# Side-chain swaps in a minibinder against a DUF1893 domain-containing protein

A largely helical protein surface that mixes nonpolar and charged side chains poses a twofold problem: a partner must cover the nonpolar patches without leaving nearby polar groups buried and unpaired. The target here was such a surface on a DUF1893 domain-containing protein from a Bacillota bacterium, and the binder was a 69-residue miniprotein. All structures and effects were obtained by computation, and none was measured experimentally.

Target sequence: MTQVNDLELAKTELLTGDYALVIVKDGEVLFASKENSIGPIYQAVRQFGKTLEGASAADKVVGKAAALFCKTVGIKAVFARLISETAVEILTAAGIELEFDKSCPYILNRTRDGMCPIERLALDVDDGMALLEKVGRFLGDIR

Starting binder sequence: QQEEEVELDREEFREFMSSHGYTFLENIDFAYDMYQELGMTRFTEEQLDHIVEVFREFFGPDGSYFLNQ

Computed backbone of the complex, before any changes:
Amino acid sequence: MTQVNDLELAKTELLTGDYALVIVKDGEVLFASKENSIGPIYQAVRQFGKTLEGASAADKVVGKAAALFCKTVGIKAVFARLISETAVEILTAAGIELEFDKSCPYILNRTRDGMCPIERLALDVDDGMALLEKVGRFLGDIR
Amino acid sequence: QQEEEVELDREEFREFMSSHGYTFLENIDFAYDMYQELGMTRFTEEQLDHIVEVFREFFGPDGSYFLNQ
């Protein structure tokens, strides 16, 4: 447990503020979003980059893509309401502190008829920087 | 008159992509689902031009290459 308790602050803000993602560093909320998608964590990583090193994240849903992003930027602790089995393996192997309410085999798409498209895009990617670049090219965020 | 963003549902997106020669529905639906997941539900003309270009880069000249190859 950290003396600053950033993870507890992030978790508290997520749950009480009905957010989908909250990132805290040094006792301050760096980023918060209510959007239920992978968009917010992608945008936070693009906006803050290595500034997120040592931060704590509370997230409604953590799949492989979100876990790779957290590992890449050096997030030290994660709370997830729902987490995929692959994300647990990634975060645990990276030595990232992890709390979660529920786990699942993989994250579903909006209509629940298949795998989330970001999870599909990440299936053959094991490097978070490579994933960030792949998503950025697809969106036109990177030339 | 200035062009606004347009909202495309799945069938309208399929028709848009088909009009550019892309007929492989699996890849078209994947792209649609990605844009939806990232919050892009309304598109400008510039964004639609980008989507056509990016689709060719990811899925090849006729849009039929498999992602993750």

Each candidate was made from the parent, the best design up to that point, and compared with it. The starting binder had no reliably predicted placement on the target.

## 1. Candidate F59Q

F59Q was predicted to give a worse binder. The swap replaced an aromatic ring in binder helix 3 with a polar amide. Neither design docked with confidence, so no particular contact accounted for the decline, and Phe59 stayed.

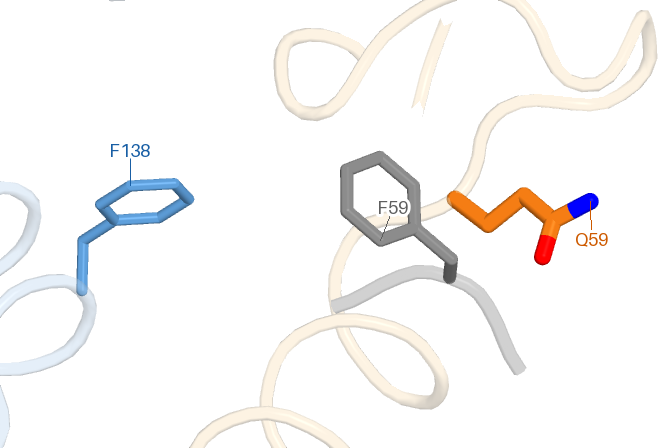
The F59Q swap near target Phe138, with the old side chain in gray, the new one in orange and the target in blue. These views use one predicted model apiece and draw its polar contacts as dashes; the text counts only contacts that most of the models share.

## 2. Candidate F59E

Against the target, F59E was a weaker predicted binder than the parent and was set aside. Its placement was again uncertain. With both an amide and a carboxylate faring worse than phenylalanine, position 59 may have needed nonpolar bulk, perhaps to support the binder's own fold.

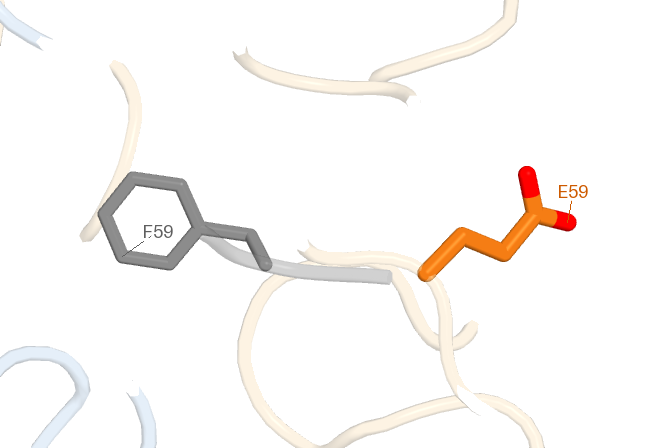
The F59E swap, with the old binder overlaid on the new pose and no target residue near enough to draw.

## 3. Candidate F30Q

For F30Q, the computed affinity declined, and Phe30 was retained. Glutamine offered less nonpolar surface than the ring it replaced in binder helix 2, but without a dependable pose for either design, any link to the interface was conjecture.

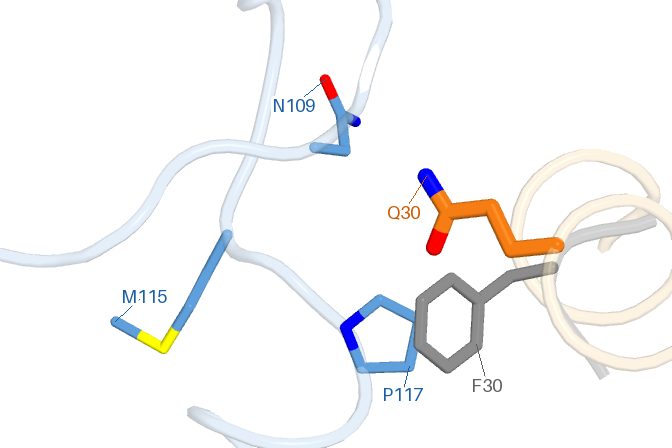
The F30Q swap near target Asn109, Met115 and Pro117, with the old binder overlaid on the new pose.

## 4. Candidate V54L

V54L was modelled as a probable loss in binding and was discarded. Leucine lengthened this side chain in binder helix 3 and moved its branch point away from the backbone. The complex remained poorly defined, leaving the cause open.

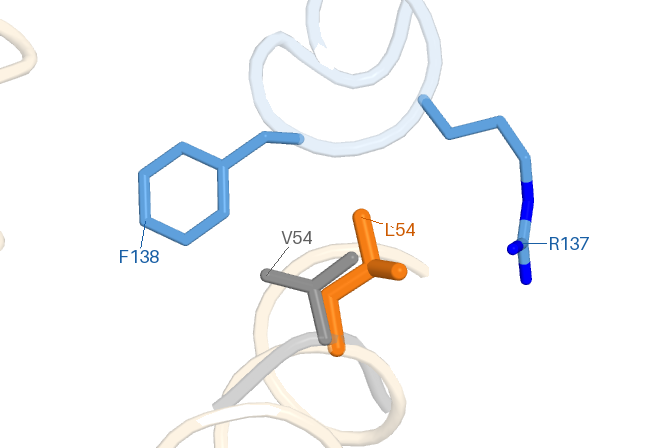
The V54L swap near target Arg137 and Phe138, with the old binder overlaid on the new pose.

## 5. Candidate V54P

V54P was predicted to bind about as well as the parent, which was kept. Proline lacks a backbone NH and usually disrupts a helix. Since neither design had a settled pose, the tie was weak evidence that a working interface would tolerate it.

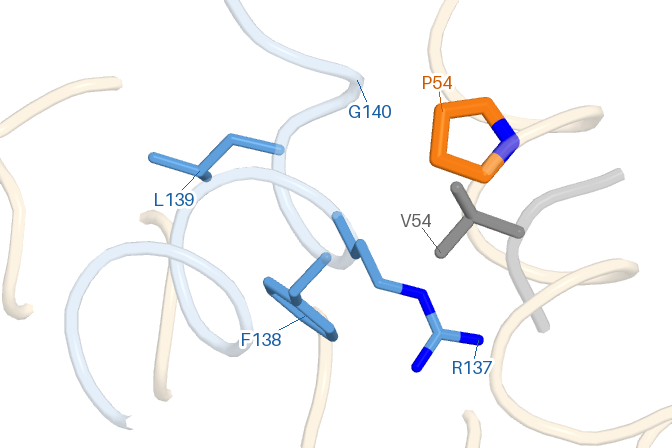
The V54P swap beside target Arg137, Phe138, Leu139 and Gly140.

## 6. Candidate E57K

For E57K, the expected affinity held steady, and Glu57 stayed. The swap reversed a charge on binder helix 3, but with no well-defined complex before or after, it said little about which charge the target preferred.

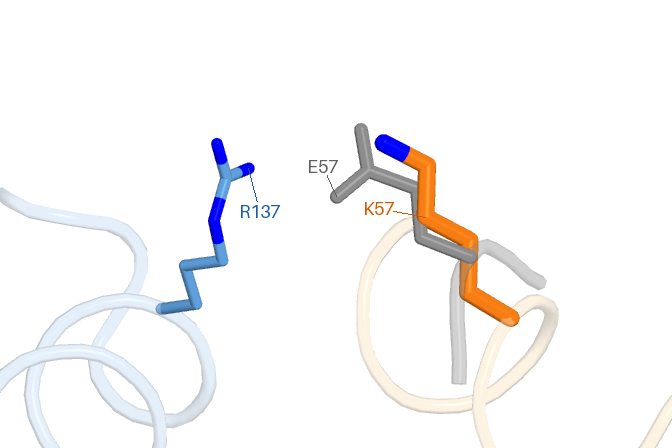
The E57K swap near target Arg137.

## 7. Candidate L67Q

L67Q was probably a neutral change in predicted binding and was not adopted. It made a loop residue near the binder's C terminus polar, and no trustworthy contacts could be assigned to either side chain.

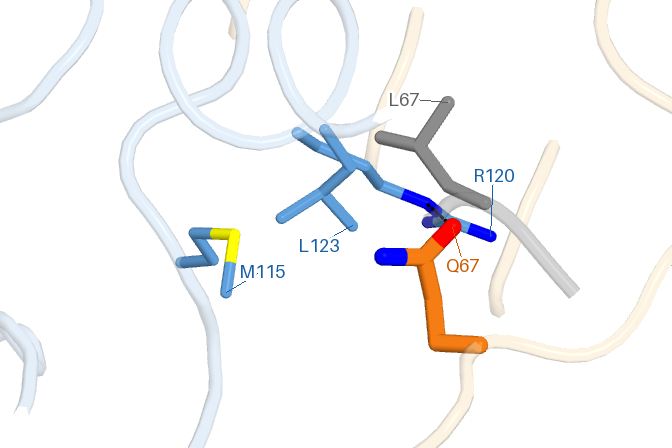
The L67Q swap near target Met115, Arg120 and Leu123, with the old binder overlaid on the new pose.

## 8. Candidate V54E

V54E was computed to bind the target less well than the parent, so Val54 remained. A carboxylate is costly to bury where a small nonpolar group has been, although the still uncertain docking could not confirm that explanation.

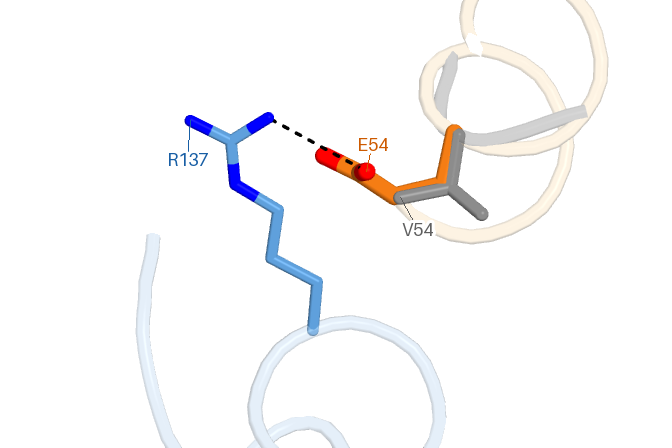
The V54E swap near target Arg137, with the old binder overlaid on the new pose.

## 9. Candidate V54I

For V54I, the predicted affinity was essentially unchanged, and the parent stood. The pose was still unresolved. Valine, isoleucine and proline, all compact near the backbone, had fared alike, whereas leucine and glutamate had fared worse, tentatively suggesting a shape preference at binder position 54.

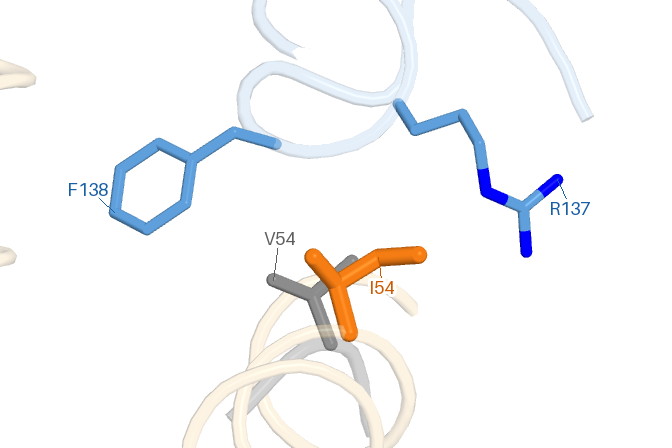
The V54I swap near target Arg137 and Phe138.

## 10. Candidate A31G

A31G was modelled as roughly neutral for binding. It removed a methyl group from binder helix 2. The candidate could be placed on the target, unlike its parent, but Gly31 only grazed target Phe138. The swap was not carried forward.

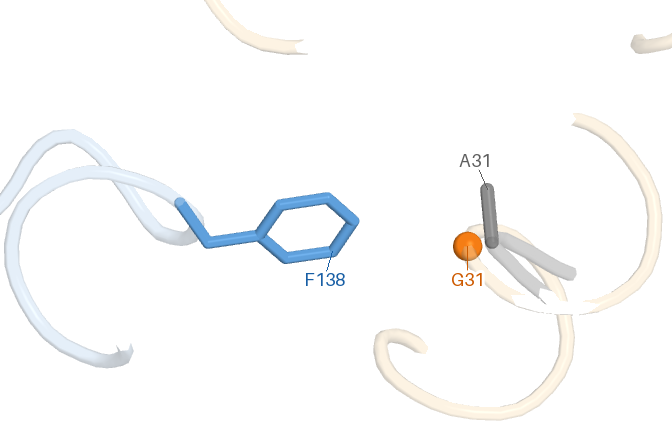
The A31G swap near target Phe138.

## 11. Candidate H50N

H50N was a better predicted binder than the parent. The design with His50 had lacked a reliable pose, whereas the candidate docked with Asn50, in binder helix 3, hydrogen-bonded to target Arg137. A short, neutral amide can both donate and accept hydrogen bonds, and its reach may have suited this partner better than that of the imidazole ring. H50N became the new parent.

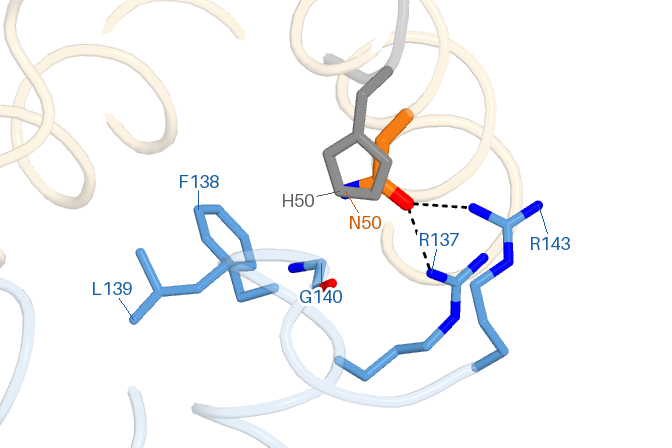
The H50N swap beside target Arg137, Phe138, Leu139, Gly140 and Arg143.

## 12. Candidate E53D

For E53D, the modelled affinity fell. In the parent, Glu53 of binder helix 3 formed a salt bridge with target Arg137; with aspartate, the complex could no longer be placed with confidence. The charge was conserved, so the loss of one methylene of reach, or aspartate's poorer fit to a helix, was a plausible cause. Glu53 was retained.

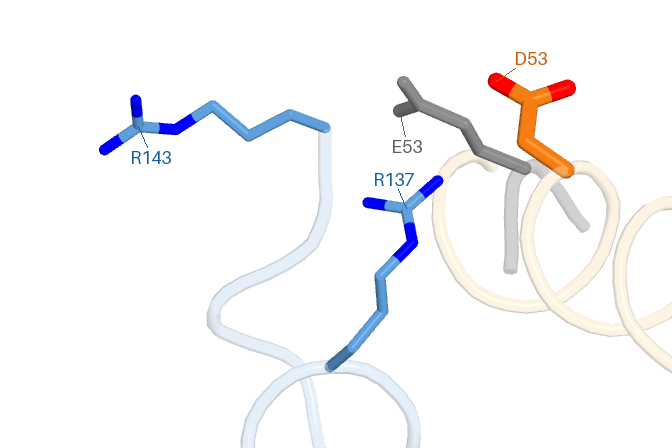
The E53D swap near target Arg137 and Arg143.

## 13. Candidate N50Q

N50Q was predicted to give a much worse binder and was rejected. Binder Asn50 had hydrogen-bonded to target Arg137, but the glutamine candidate had no dependable pose. Glutamine carries the same amide one carbon farther out. Together with the result for histidine, this suggested that the position required a polar group at just the distance asparagine provided.

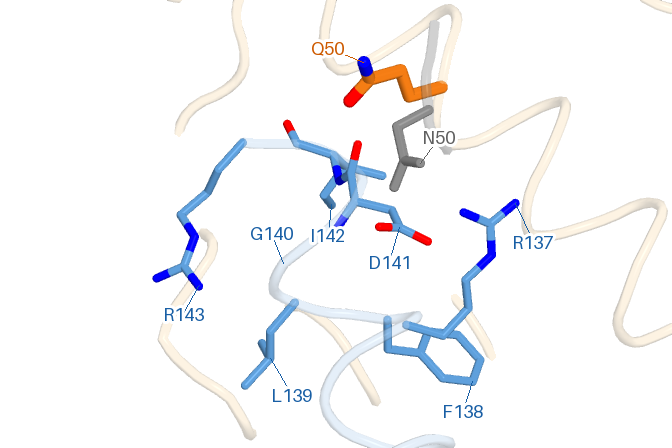
The N50Q swap beside the target segment from Arg137 to Arg143.

## 14. Candidate E37D

E37D was expected to bind the target more weakly than the parent. Glu37, in binder helix 2, had hydrogen-bonded to target Ser37, with both side-chain and backbone bonding involved. It had also formed a salt bridge with target Arg110 and packed against Ser37, Arg110 and Pro117. With aspartate, the docking became uncertain, possibly because the shorter chain could not reach the polar partners while also resting on the proline. Glu37 stayed.

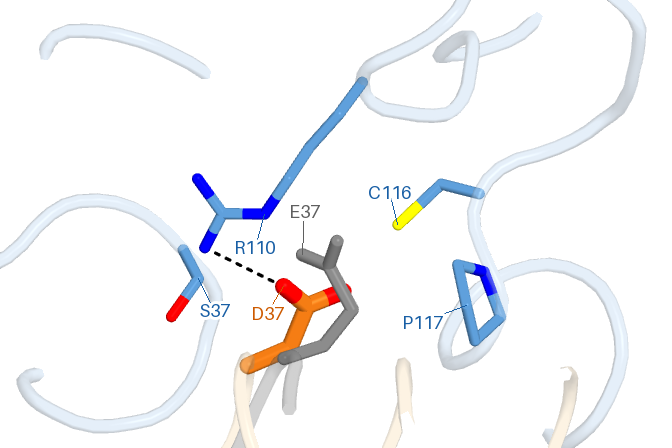
The E37D swap among target Ser37, Arg110, Cys116 and Pro117.

## 15. Candidate F30Y

For F30Y, the computed affinity dropped. Binder Phe30 had lain against target Pro117 and Arg120. Tyrosine kept those contacts, reached Phe138 and added a hydrogen bond to the Pro117 backbone. Binder Phe58 and Leu67 also gained packing on target Leu121 and Arg120, respectively.

In exchange, binder Asp33 lost its contact with target Pro117, Glu37 lost a hydrogen bond to target Ser37, and Val54 no longer packed against target Arg137. Accommodating the hydroxyl may have shifted the binder at a cost greater than the new bond repaid. Phenylalanine, which had now outperformed both glutamine and tyrosine, was kept.

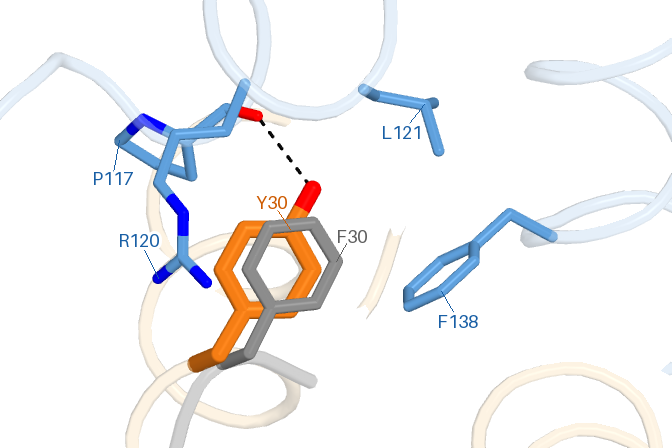
The F30Y swap among target Pro117, Arg120, Leu121 and Phe138.

## 16. Candidate M34V

M34V was predicted to give a far better binder. Met34, in binder helix 2, had touched target Pro117, Ile118 and Phe138, whereas valine packed only against Phe138. Binder Glu37 and Leu38 now reached target Ile118, although Leu38 lost contact with target Ile38. In helix 3, Asn50 gained a hydrogen bond to the backbone of target Arg137.

The long, flexible methionine may have acted as a spacer, and the compact valine may have let its neighbours settle more closely. The change in the surrounding interface thus appeared to matter more than the residue's own contacts. The swap was carried forward alongside H50N.

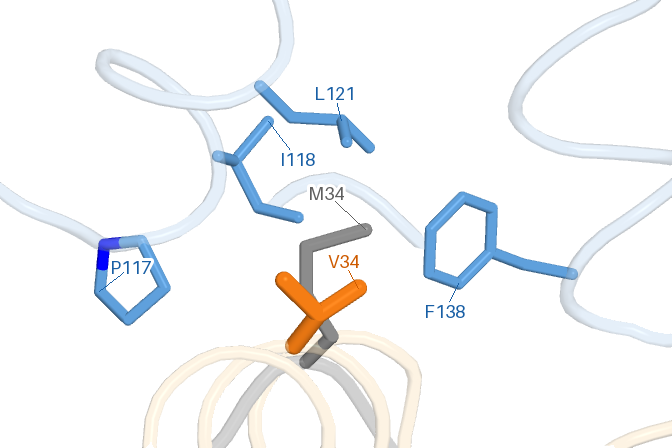
The M34V swap among target Pro117, Ile118, Leu121 and Phe138.

## 17. Candidate L67M

L67M was about as good a predicted binder as the parent. Leucine and methionine in this binder loop both merely brushed target Leu121, Asp124 and Lys134. Like the earlier glutamine result, this was consistent with a peripheral position that contributed little, and Leu67 was left in place.

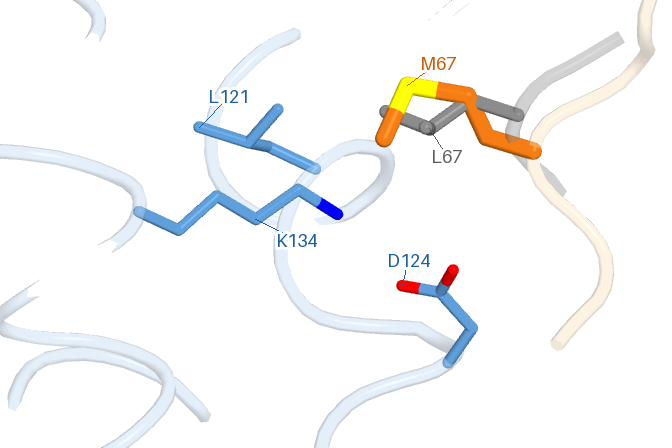
The L67M swap near target Leu121, Asp124 and Lys134.

## 18. Candidate M40R

For M40R, the predicted affinity declined sharply. Met40, in the loop after binder helix 2, had packed against target Leu139. Arginine kept that packing and added a hydrogen bond to the Leu139 backbone and a salt bridge with target Asp141. Binder Gln36 also gained a backbone hydrogen bond with target Arg110, and Leu38 regained contact with target Ile38.

However, binder Asn50 lost its bond to the target Arg137 backbone, Phe58 came away from Arg137, and Asn68 left target Leu123. The new polar pairing may have drawn the binder away from more valuable contacts along helix 3, while also paying to strip water from charged groups. Met40 was retained.

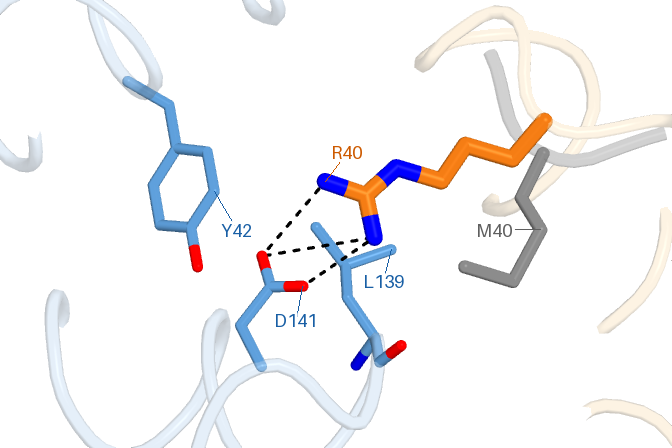
The M40R swap near target Tyr42, Leu139 and Asp141.

## 19. Candidate T44S

T44S was computed to be an approximately neutral change for binding. Neither threonine nor serine in this binder loop made a persistent contact with the target. Binder Asn68 lost its packing on target Leu123 with no evident penalty, suggesting that this contact was minor. The parent was kept.

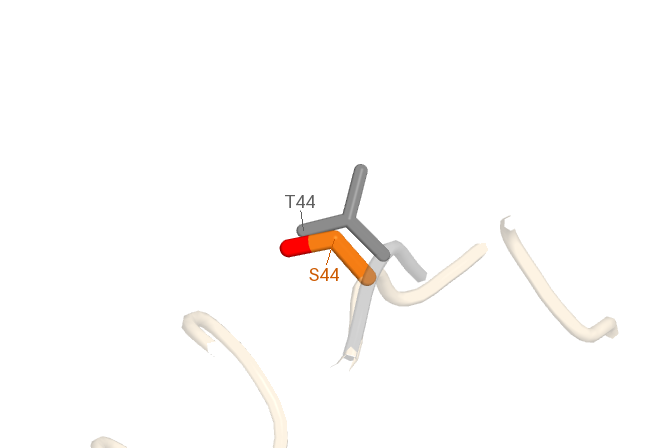
The T44S swap, with no target residue near enough to draw.

## The resulting design

The best design overall was M34V/H50N. It had a confidently modelled interface and was predicted to bind far better than the starting sequence.

Final binder sequence: QQEEEVELDREEFREFMSSHGYTFLENIDFAYDVYQELGMTRFTEEQLDNIVEVFREFFGPDGSYFLNQ

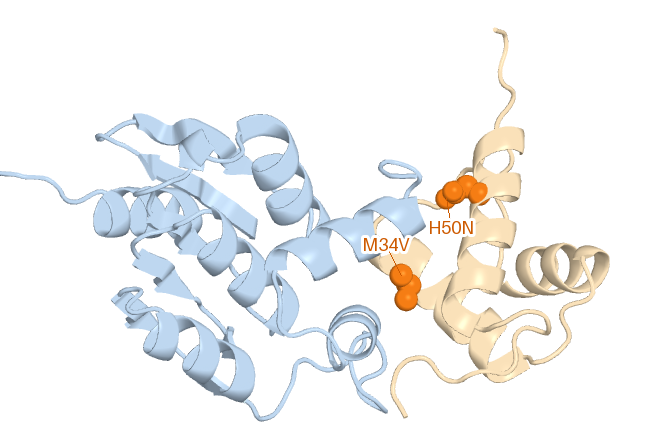
The final complex, with the target in pale blue, the binder in pale orange and the side chains that differ from the start as orange spheres.

## What the predictions favored at this site

The models favored nonpolar cover, supplied largely by binder helix 2, over target Pro117, Ile118, Leu121, Phe138 and Leu139. An unsubstituted aromatic ring suited binder position 30, against Pro117, Arg120 and Leu121, and compact valine suited position 34, against Phe138. Binder Asp33 rested on Pro117, Leu38 on Ile118 and Leu139, and Met40 on Leu139, while Tyr35 packed against Phe138 and hydrogen-bonded to its backbone. Position 37 favored the length of glutamate, which bonded to target Ser37 and lay across Pro117 and Ile118.

Binder helix 3 centered on target Arg137. The predictions favored asparagine at position 50 for a hydrogen bond to its backbone, and a compact nonpolar residue at position 54, where valine packed on Arg137 and Phe138. Binder Phe58 covered target Lys134, Arg137 and Phe138. Glutamate was preferred to aspartate at position 53, although the final salt bridge to Arg137 came from Glu57, whose charge had been tested only before a pose emerged. At the edge, binder Asn68 bonded to the target Arg120 backbone, while positions 44 and 67 tolerated the swaps tried.

The predictions disfavored shortening Glu37 or Glu53, lengthening Asn50, placing leucine or glutamate at position 54, and making Phe30 or Phe59 more polar. They also weighed against additions such as Tyr30 and Arg40, whose new polar bonds came with the loss of established contacts elsewhere.